Side-chain replacements in a minibinder against an ESAT-6-like protein

The target is an ESAT-6-like protein from Pseudonocardiaceae: MAGFQTGAPELRTAAGEMVNTNTELQGTLRNLANEVQAVSGMWKGQAEAAFQQLMTRFQEDAAKLNESLMNISEAVTGSADAYEQQEEDAAQSVSAIQNMLG

The starting design is a minibinder of 63 residues: MSEEEIKEEKKEAENILDNDIEEAEEAIDEFEESDDEGLAFILPPIVGIFKKYKKYLEKLLKL

Modelled complex:
């Protein structure tokens, strides 16, 4: 398992930076949408509606980018980063399966 | 994942980022023409984050 050791520490760091950047992106999108809505009396309905549609689309794209990141990271690094991410995803998947069976 | 599949995932992610950057920049122009010019100031930070994401994506494949 020599290929599992430190061959990807920079890869782990870069993947982590991208995940953090993705989280920042999604949070910023929601915060800005909320700020615009908080002053909805100042906006024309057309401009605010277009802005909110854009924010929703960008949030969806951020989720797609995160999935692409996980796929690329797994392929490039072998299994190292994928193991850590799979533990988090597995915990969430277990919760989702439990809800389905409920 | 094959070398071709990695290339396709990177290309798709880059297309998403490029498309969103372009849409945000077009929306800035649209909002500047509207009565709600303040919306145009809200989008540039989002463009910056998209560009940062793209930069890290390119960095990831160099390692």
């Amino acid at each position: 398992m020599a290929g599992f050791q430190t061959g990807a520490p920079e890869l782990r760091t870069a993947a982590g930076e991208m995940v953090n950047t993705n989280t920042e992106l999604q949070g910023t999108l929601r915060n800005l949408a909320n700020e615009v809505q908080a002053v909805s009396g100042m906006w024309k309905g057309q401009a605010e509606a277009a802005f909110q549609q854009l924010m929703t689309r960008f949030q969806e794209d951020a989720a797609k980018l995160n999935e692409s990141l996980m796929n690329i990271s797994e392929a490039v690094t072998g299994s190292a980063d994928a193991y850590e991410q799979q533990e988090e995803d597995a915990a969430q998947s277990v919760s989702a399966i439990q809800n389905m069976l409920g | 994942m094959s070398e071709e599949e990695i290339k396709e995932e990177k290309k798709e992610a880059e297309n998403i980022l490029d498309n969103d950057i372009e849409e945000a920049e077009e929306a800035i122009d649209e909002f500047e023409e509207s009565d709600d010019e303040g919306l145009a100031f809200i989008l540039p930070p989002i463009v910056g984050i998209f560009k940062k994401y793209k930069k890290y994506l390119e960095k990831l494949l160099k390692l």

All structures here are predicted, and the binding outcomes are computed from them rather than measured.

With p.Tyr53Trp in place in the first round, the binder is predicted to match the starting design, which remains the incumbent, or best design so far. Both rings lie against target Met18, Thr21 and Leu65. Tryptophan gains target Leu69 but loses Asn22 and a hydrogen bond to the Leu65 backbone, apparently an even trade.

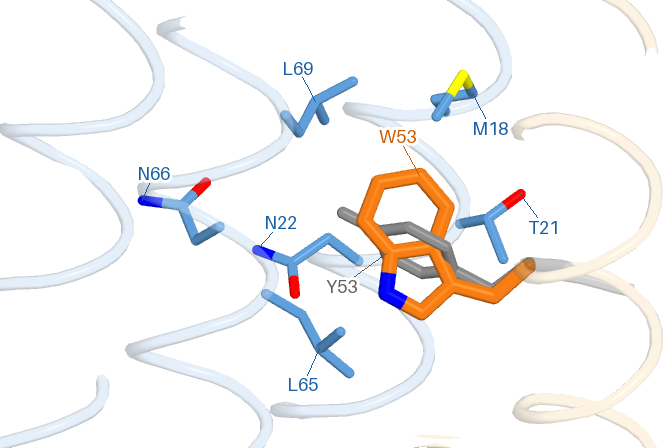
Binder p.Tyr53Trp, with the old side chain gray, the new one orange and target residues, including Met18, Asn22, Leu65 and Leu69, blue. Only one of the repeated predictions is pictured each time, with dashes for its possible hydrogen bonds; the description keeps to bonds found in a majority of the models.

The replacement p.Ala13Met produces tighter predicted binding than the incumbent and is carried forward. Alanine, in the binder's first helix, only grazes target Leu65 and Ser68. Methionine settles against both and reaches Leu69, suggesting that its long, flexible, nonpolar side chain fills space that alanine leaves empty.

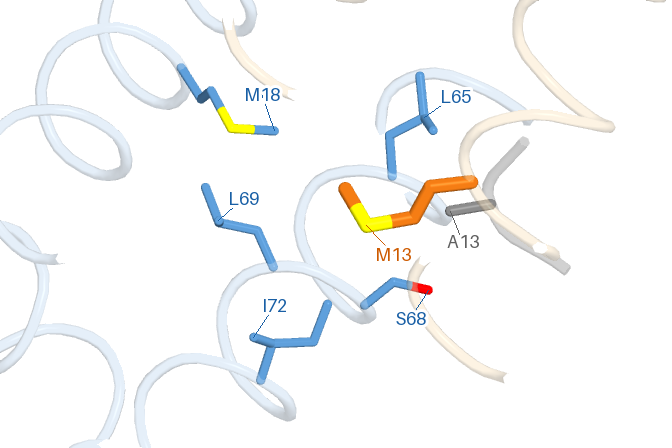
Binder p.Ala13Met beside target Leu65, Ser68 and Leu69.

With p.Lys10Leu and p.Leu39Pro, modelled binding is weaker than for the incumbent. Binder position 10 touches target Ile72 either way. In the second helix, binder Leu39 contacts target Val36, Trp43, Ala47 and Phe51, whereas proline keeps only Trp43. That lost packing is a plausible cause, though the replacements are not tested separately.

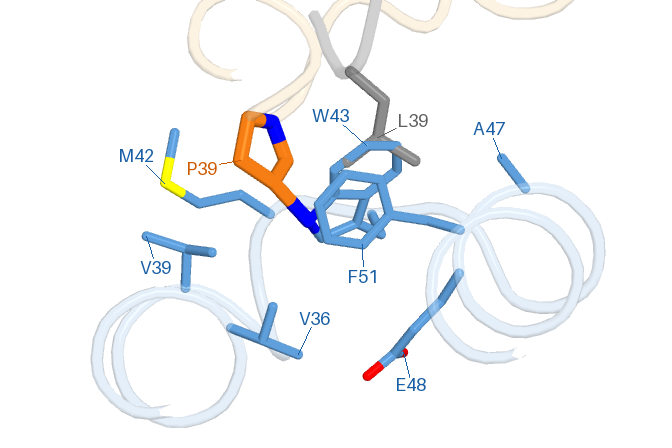
Binder p.Leu39Pro beside target Val36, Trp43, Ala47 and Phe51.

For p.Leu17Phe, predicted affinity declines sharply from the incumbent. Both side chains meet target Leu65, so the local contact does not explain the drop. Elsewhere, binder Glu9 and Asp36 lose hydrogen bonds to target Asn71 and the Lys44 backbone, respectively, hinting that the bulkier ring disturbs how the binder sits.

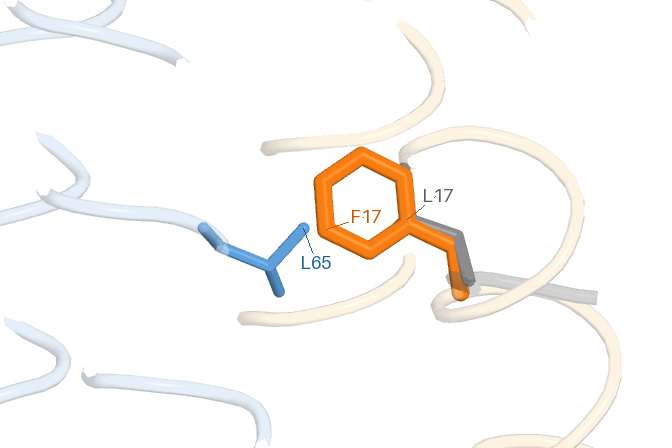
Binder p.Leu17Phe beside target Leu65.

Carrying p.Ile6Tyr and p.Leu57Ala, the binder is predicted to underperform the incumbent. Binder position 6 exchanges target Ala75 for Phe4, Leu11 and Ile72, while the shortened side chain at 57 almost loses target Met18. The ring's new contacts may fail to make up for those surrendered.

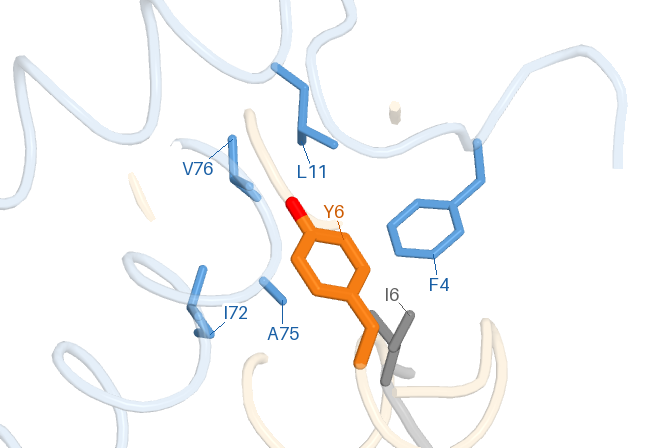
Binder p.Ile6Tyr beside target Phe4, Leu11, Ile72 and Ala75.

Together, p.Phe31Met and p.Tyr56Leu produce looser computed binding than the incumbent. Binder Met31 keeps target Phe51 but loses Ala47, and position 56 moves from target Glu17 and Met18 to Thr21, Glu24 and Leu25. Binder Leu39 also loses target Val36 and Ala47, so one or both rings may help seat the helices.

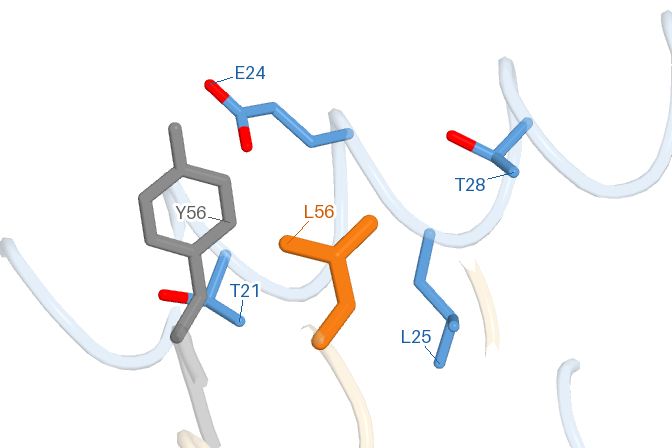
Binder p.Tyr56Leu near target Thr21, Glu24 and Leu25, with the old binder laid onto the new pose.

With p.Ile6Glu and p.Leu39Phe, binding is expected to be weaker than for the incumbent. Glutamate gives up target Ala75 and only brushes Ile72. Phenylalanine retains target Trp43 and finds Val39, but leaves Val36, Ala47 and Phe51. Either loss of nonpolar contact could contribute.

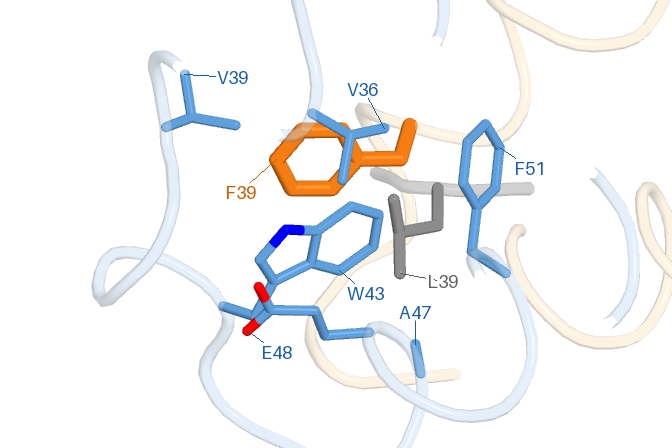
Binder p.Leu39Phe beside target Val36, Val39, Trp43 and Phe51.

For p.Glu9Gln with p.Glu23Lys, predicted affinity shows no real departure from the incumbent, which is retained. Binder Gln9 keeps the hydrogen bond to target Ser68 but not that to Asn71. Binder Lys23 replaces a salt bridge to target Arg57 with contact between like charges. Neither lost interaction seems essential, perhaps because water competes for these polar groups.

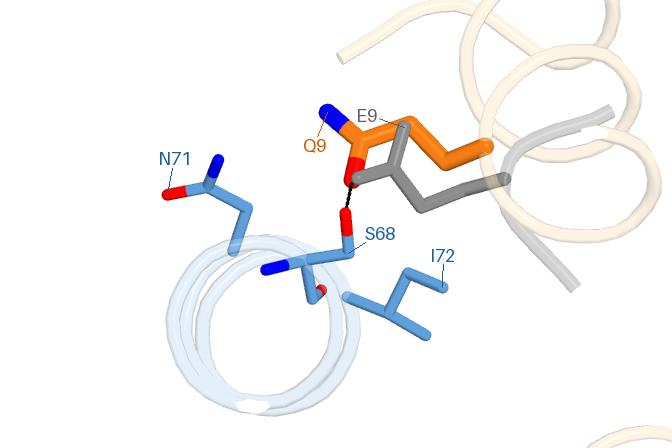
Binder p.Glu9Gln beside target Ser68, Asn71 and Ile72.

With p.Met13Ile and p.Phe50Ile in place, the binder is predicted to match the incumbent, and neither is kept. Binder Ile13 preserves the contacts with target Leu65, Ser68 and Leu69. The pose shifts, and binder position 50 trades target Leu25 and Phe58 for Leu32 and Phe51, possibly an equally suitable hydrophobic patch.

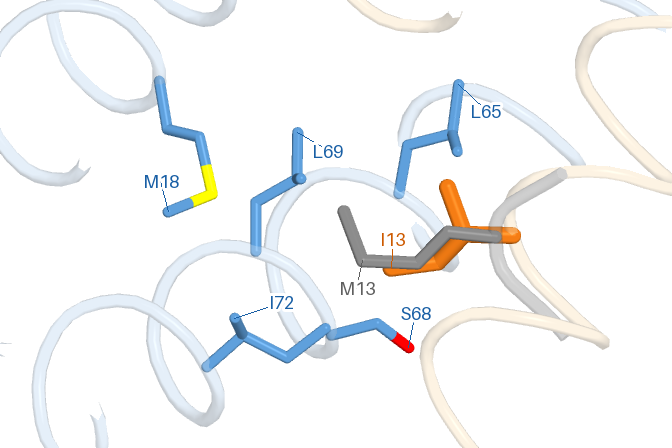
Binder p.Met13Ile beside target Leu65, Ser68 and Leu69.

Pairing p.Lys10Leu with p.Ile42Met produces tighter predicted binding, and both join Met13 in the incumbent. Binder position 10 still touches target Ile72, while methionine at 42 adds target Val36 and Trp43 to Leu32 and Phe51. Target Lys44 gains a backbone hydrogen bond with binder Ser34 and a salt bridge with binder Asp36, which loses its earlier hydrogen bond there. Fuller hydrophobic coverage may explain the gain, but neither replacement is isolated.

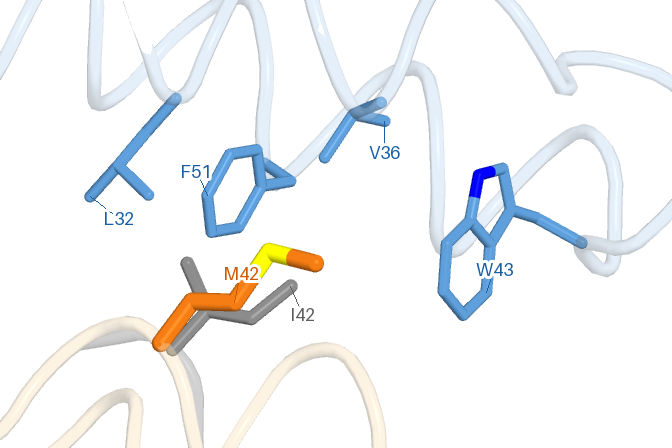
Binder p.Ile42Met beside target Leu32, Val36, Trp43 and Phe51.

With p.Leu39Tyr and p.Ile46Met, modelled binding is far weaker than for the incumbent. Tyrosine reaches target Glu48 and hydrogen-bonds to the Trp43 backbone but loses Val36, while methionine exchanges target Met55 for Thr28. Binder Met42 also loses target Val36, and binder Ser34 its bond to target Lys44, suggesting that the new shapes unsettle their neighbours.

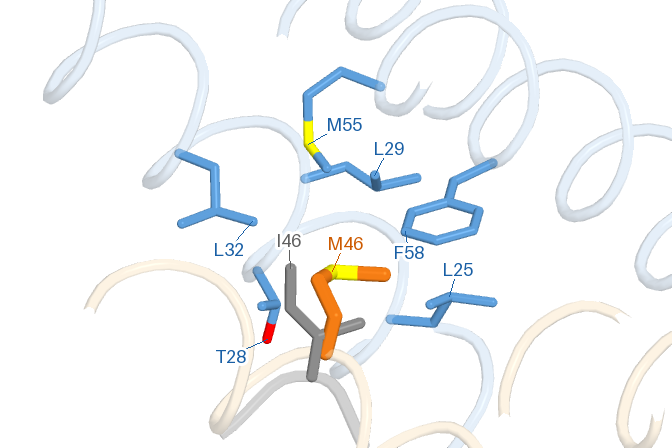
Binder p.Ile46Met beside target Thr28, Leu32, Met55 and Phe58.

For p.Ile49Tyr with p.Lys52Arg, computed affinity stays about level, and the incumbent stands. Tyrosine adds target Thr21 to Glu24, Leu25 and Thr28. Arginine preserves the salt bridge to target Glu24 and hydrogen-bonds to Thr21. Extra contact with this small polar residue appears to be worth little.

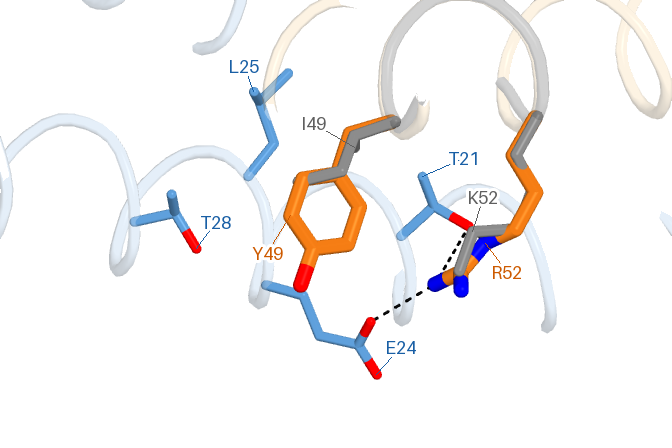
Binder p.Ile49Tyr and p.Lys52Arg beside target Thr21, Glu24, Leu25 and Thr28.

Carrying p.Phe50Val and p.Tyr56Met, the binder is expected to match the incumbent without displacing it. Valine keeps target Leu25 but loses Phe58, whereas methionine retains target Glu17 and Met18 and adds Thr21. The changes may offset each other, or neither position may need a ring.

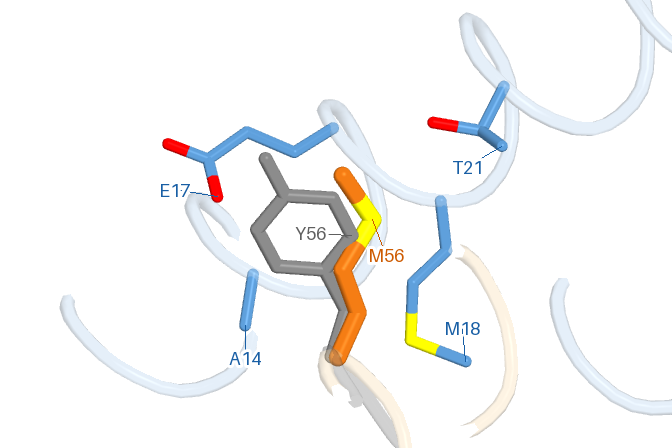
Binder p.Tyr56Met beside target Glu17, Met18 and Thr21.

A round combining p.Ala24Gln and p.Ile49Glu produces looser predicted binding than the incumbent. Glutamine still meets target Phe58, although binder Ile46 no longer does. Glutamate keeps target Leu25 but loses Glu24 and Thr28. Repulsion from target Glu24 and crowding around Phe58 are both possible causes.

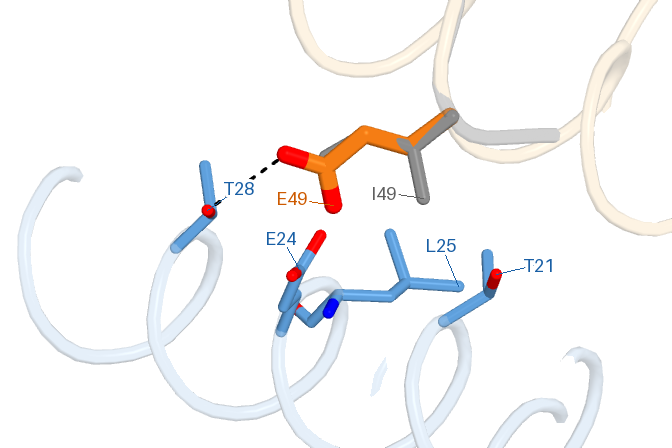
Binder p.Ile49Glu beside target Glu24, Leu25 and Thr28.

With p.Met13Ala and p.Leu63Glu, predicted binding is weaker than for the incumbent. Alanine reduces the packing against target Leu65 and Ser68 to a glancing touch on Leu65, undoing an earlier gain. At the binder's C terminus, glutamate leaves target Phe4 and Leu11 and scarcely reaches Glu10, which may add to the cost.

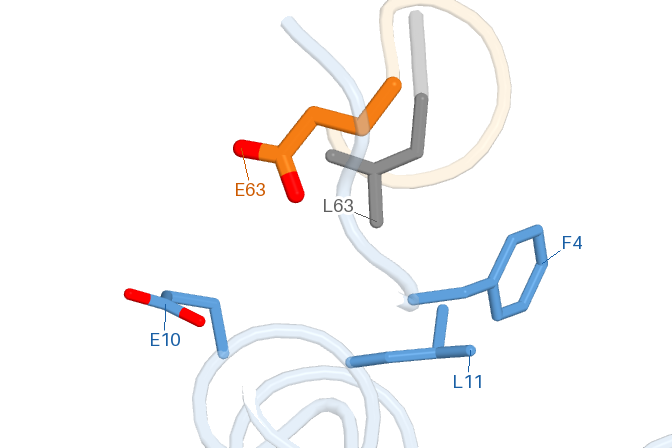
Binder p.Leu63Glu beside target Phe4, Glu10 and Leu11.

For p.Leu10Met with p.Asp35Ser, modelled affinity is essentially unchanged, and the incumbent stays. Methionine offers target Ile72 a nonpolar surface much as leucine does. Position 35, in the binder's connecting loop, only skims target Lys44 with either side chain, so its charge probably matters little.

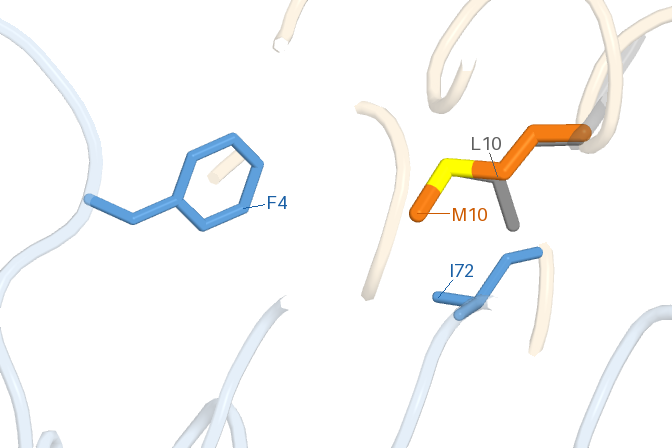
Binder p.Leu10Met beside target Phe4 and Ile72.

With p.Glu12Tyr and p.Leu60Ala in place, the binder is predicted to outbind the incumbent, and both are adopted. Tyrosine lightly touches target Lys64 and Ser68, where glutamate has no stable contact. Alanine largely withdraws from target Leu11, Ala14 and Met18, and binder Tyr56 also loses Met18. These contacts do not explain the improvement.

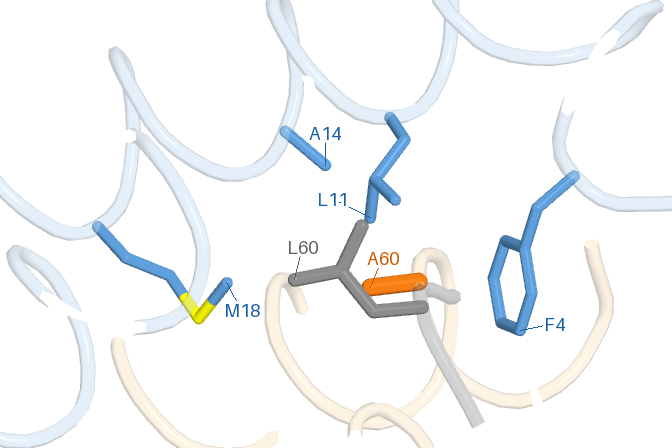
Binder p.Leu60Ala beside target Leu11, Ala14 and Met18.

Together, p.Ile6Tyr and p.Asp20Phe produce far looser computed binding than the incumbent. Binder position 6 moves from target Ala75 to Leu11. Phenylalanine keeps target Phe58 and Asp61 while removing a like-charge pairing with the latter. Covering that carboxylate with a nonpolar ring may be costly, but the contacts leave the size of the drop unexplained.

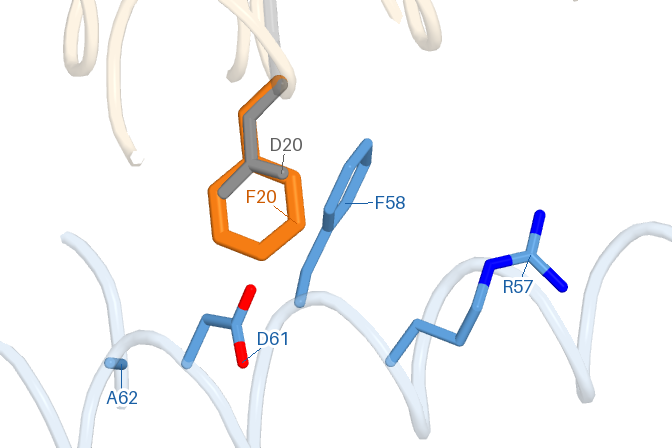
Binder p.Asp20Phe beside target Arg57, Phe58 and Asp61.

With p.Leu39Phe and p.Leu57Val, binding is predicted to be weaker than for the incumbent. Valine retains target Met18, and phenylalanine now keeps all of leucine's partners while adding target Glu48. However, target Lys44 loses its hydrogen bond with binder Ser34 and its packing with binder Asp36, so the ring may displace the adjoining loop.

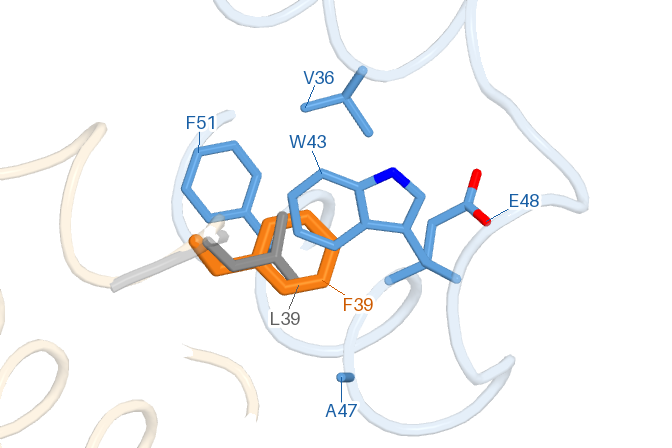
Binder p.Leu39Phe beside target Val36, Trp43, Glu48 and Phe51.

The best design overall carries p.Lys10Leu, p.Glu12Tyr, p.Ala13Met, p.Ile42Met and p.Leu60Ala. Its interface is modelled with confidence, and its predicted binding is far better than that of the starting design.

Its sequence is: MSEEEIKEELKYMENILDNDIEEAEEAIDEFEESDDEGLAFMLPPIVGIFKKYKKYLEKALKL

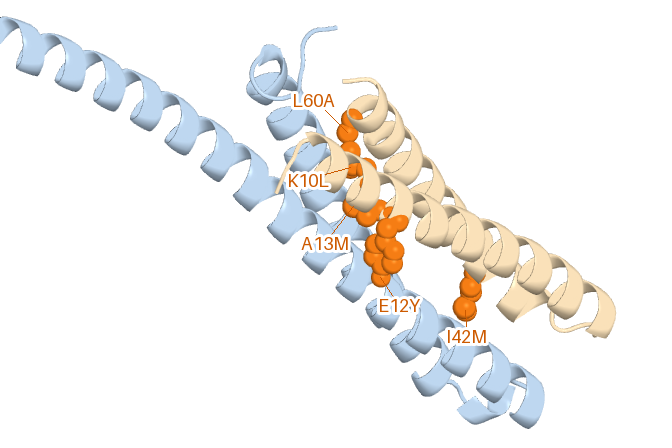
The final complex, with the target pale blue, the binder pale orange and side chains that differ from the start as orange spheres.

The predictions favor a binder that lays well-fitted nonpolar side chains along the target's helices. The clearest case is binder position 13, where methionine, and probably isoleucine, suits target Leu65 and Leu69 better than alanine. Binder Phe31, Leu39, Met42 and Leu43 gather around target Phe51, binder Ile46 spans target Leu29, Leu32, Met55 and Phe58, and binder Tyr53 bridges target Met18 and Leu65. Polar links from binder Ser34 and Asp36 to target Lys44 accompany the better designs, whereas positions 9, 23, 50 and 52 tolerate the alternatives tried.

The predictions also favor keeping leucine at binder positions 17 and 39: phenylalanine alone is very costly at 17, and every design with proline or an aromatic residue at 39 fares worse. On the weaker evidence of paired replacements, which includes those at 39, they disfavor glutamate at 6, 49 or 63, tyrosine at 6, phenylalanine at 20 and side chains smaller than leucine at 57.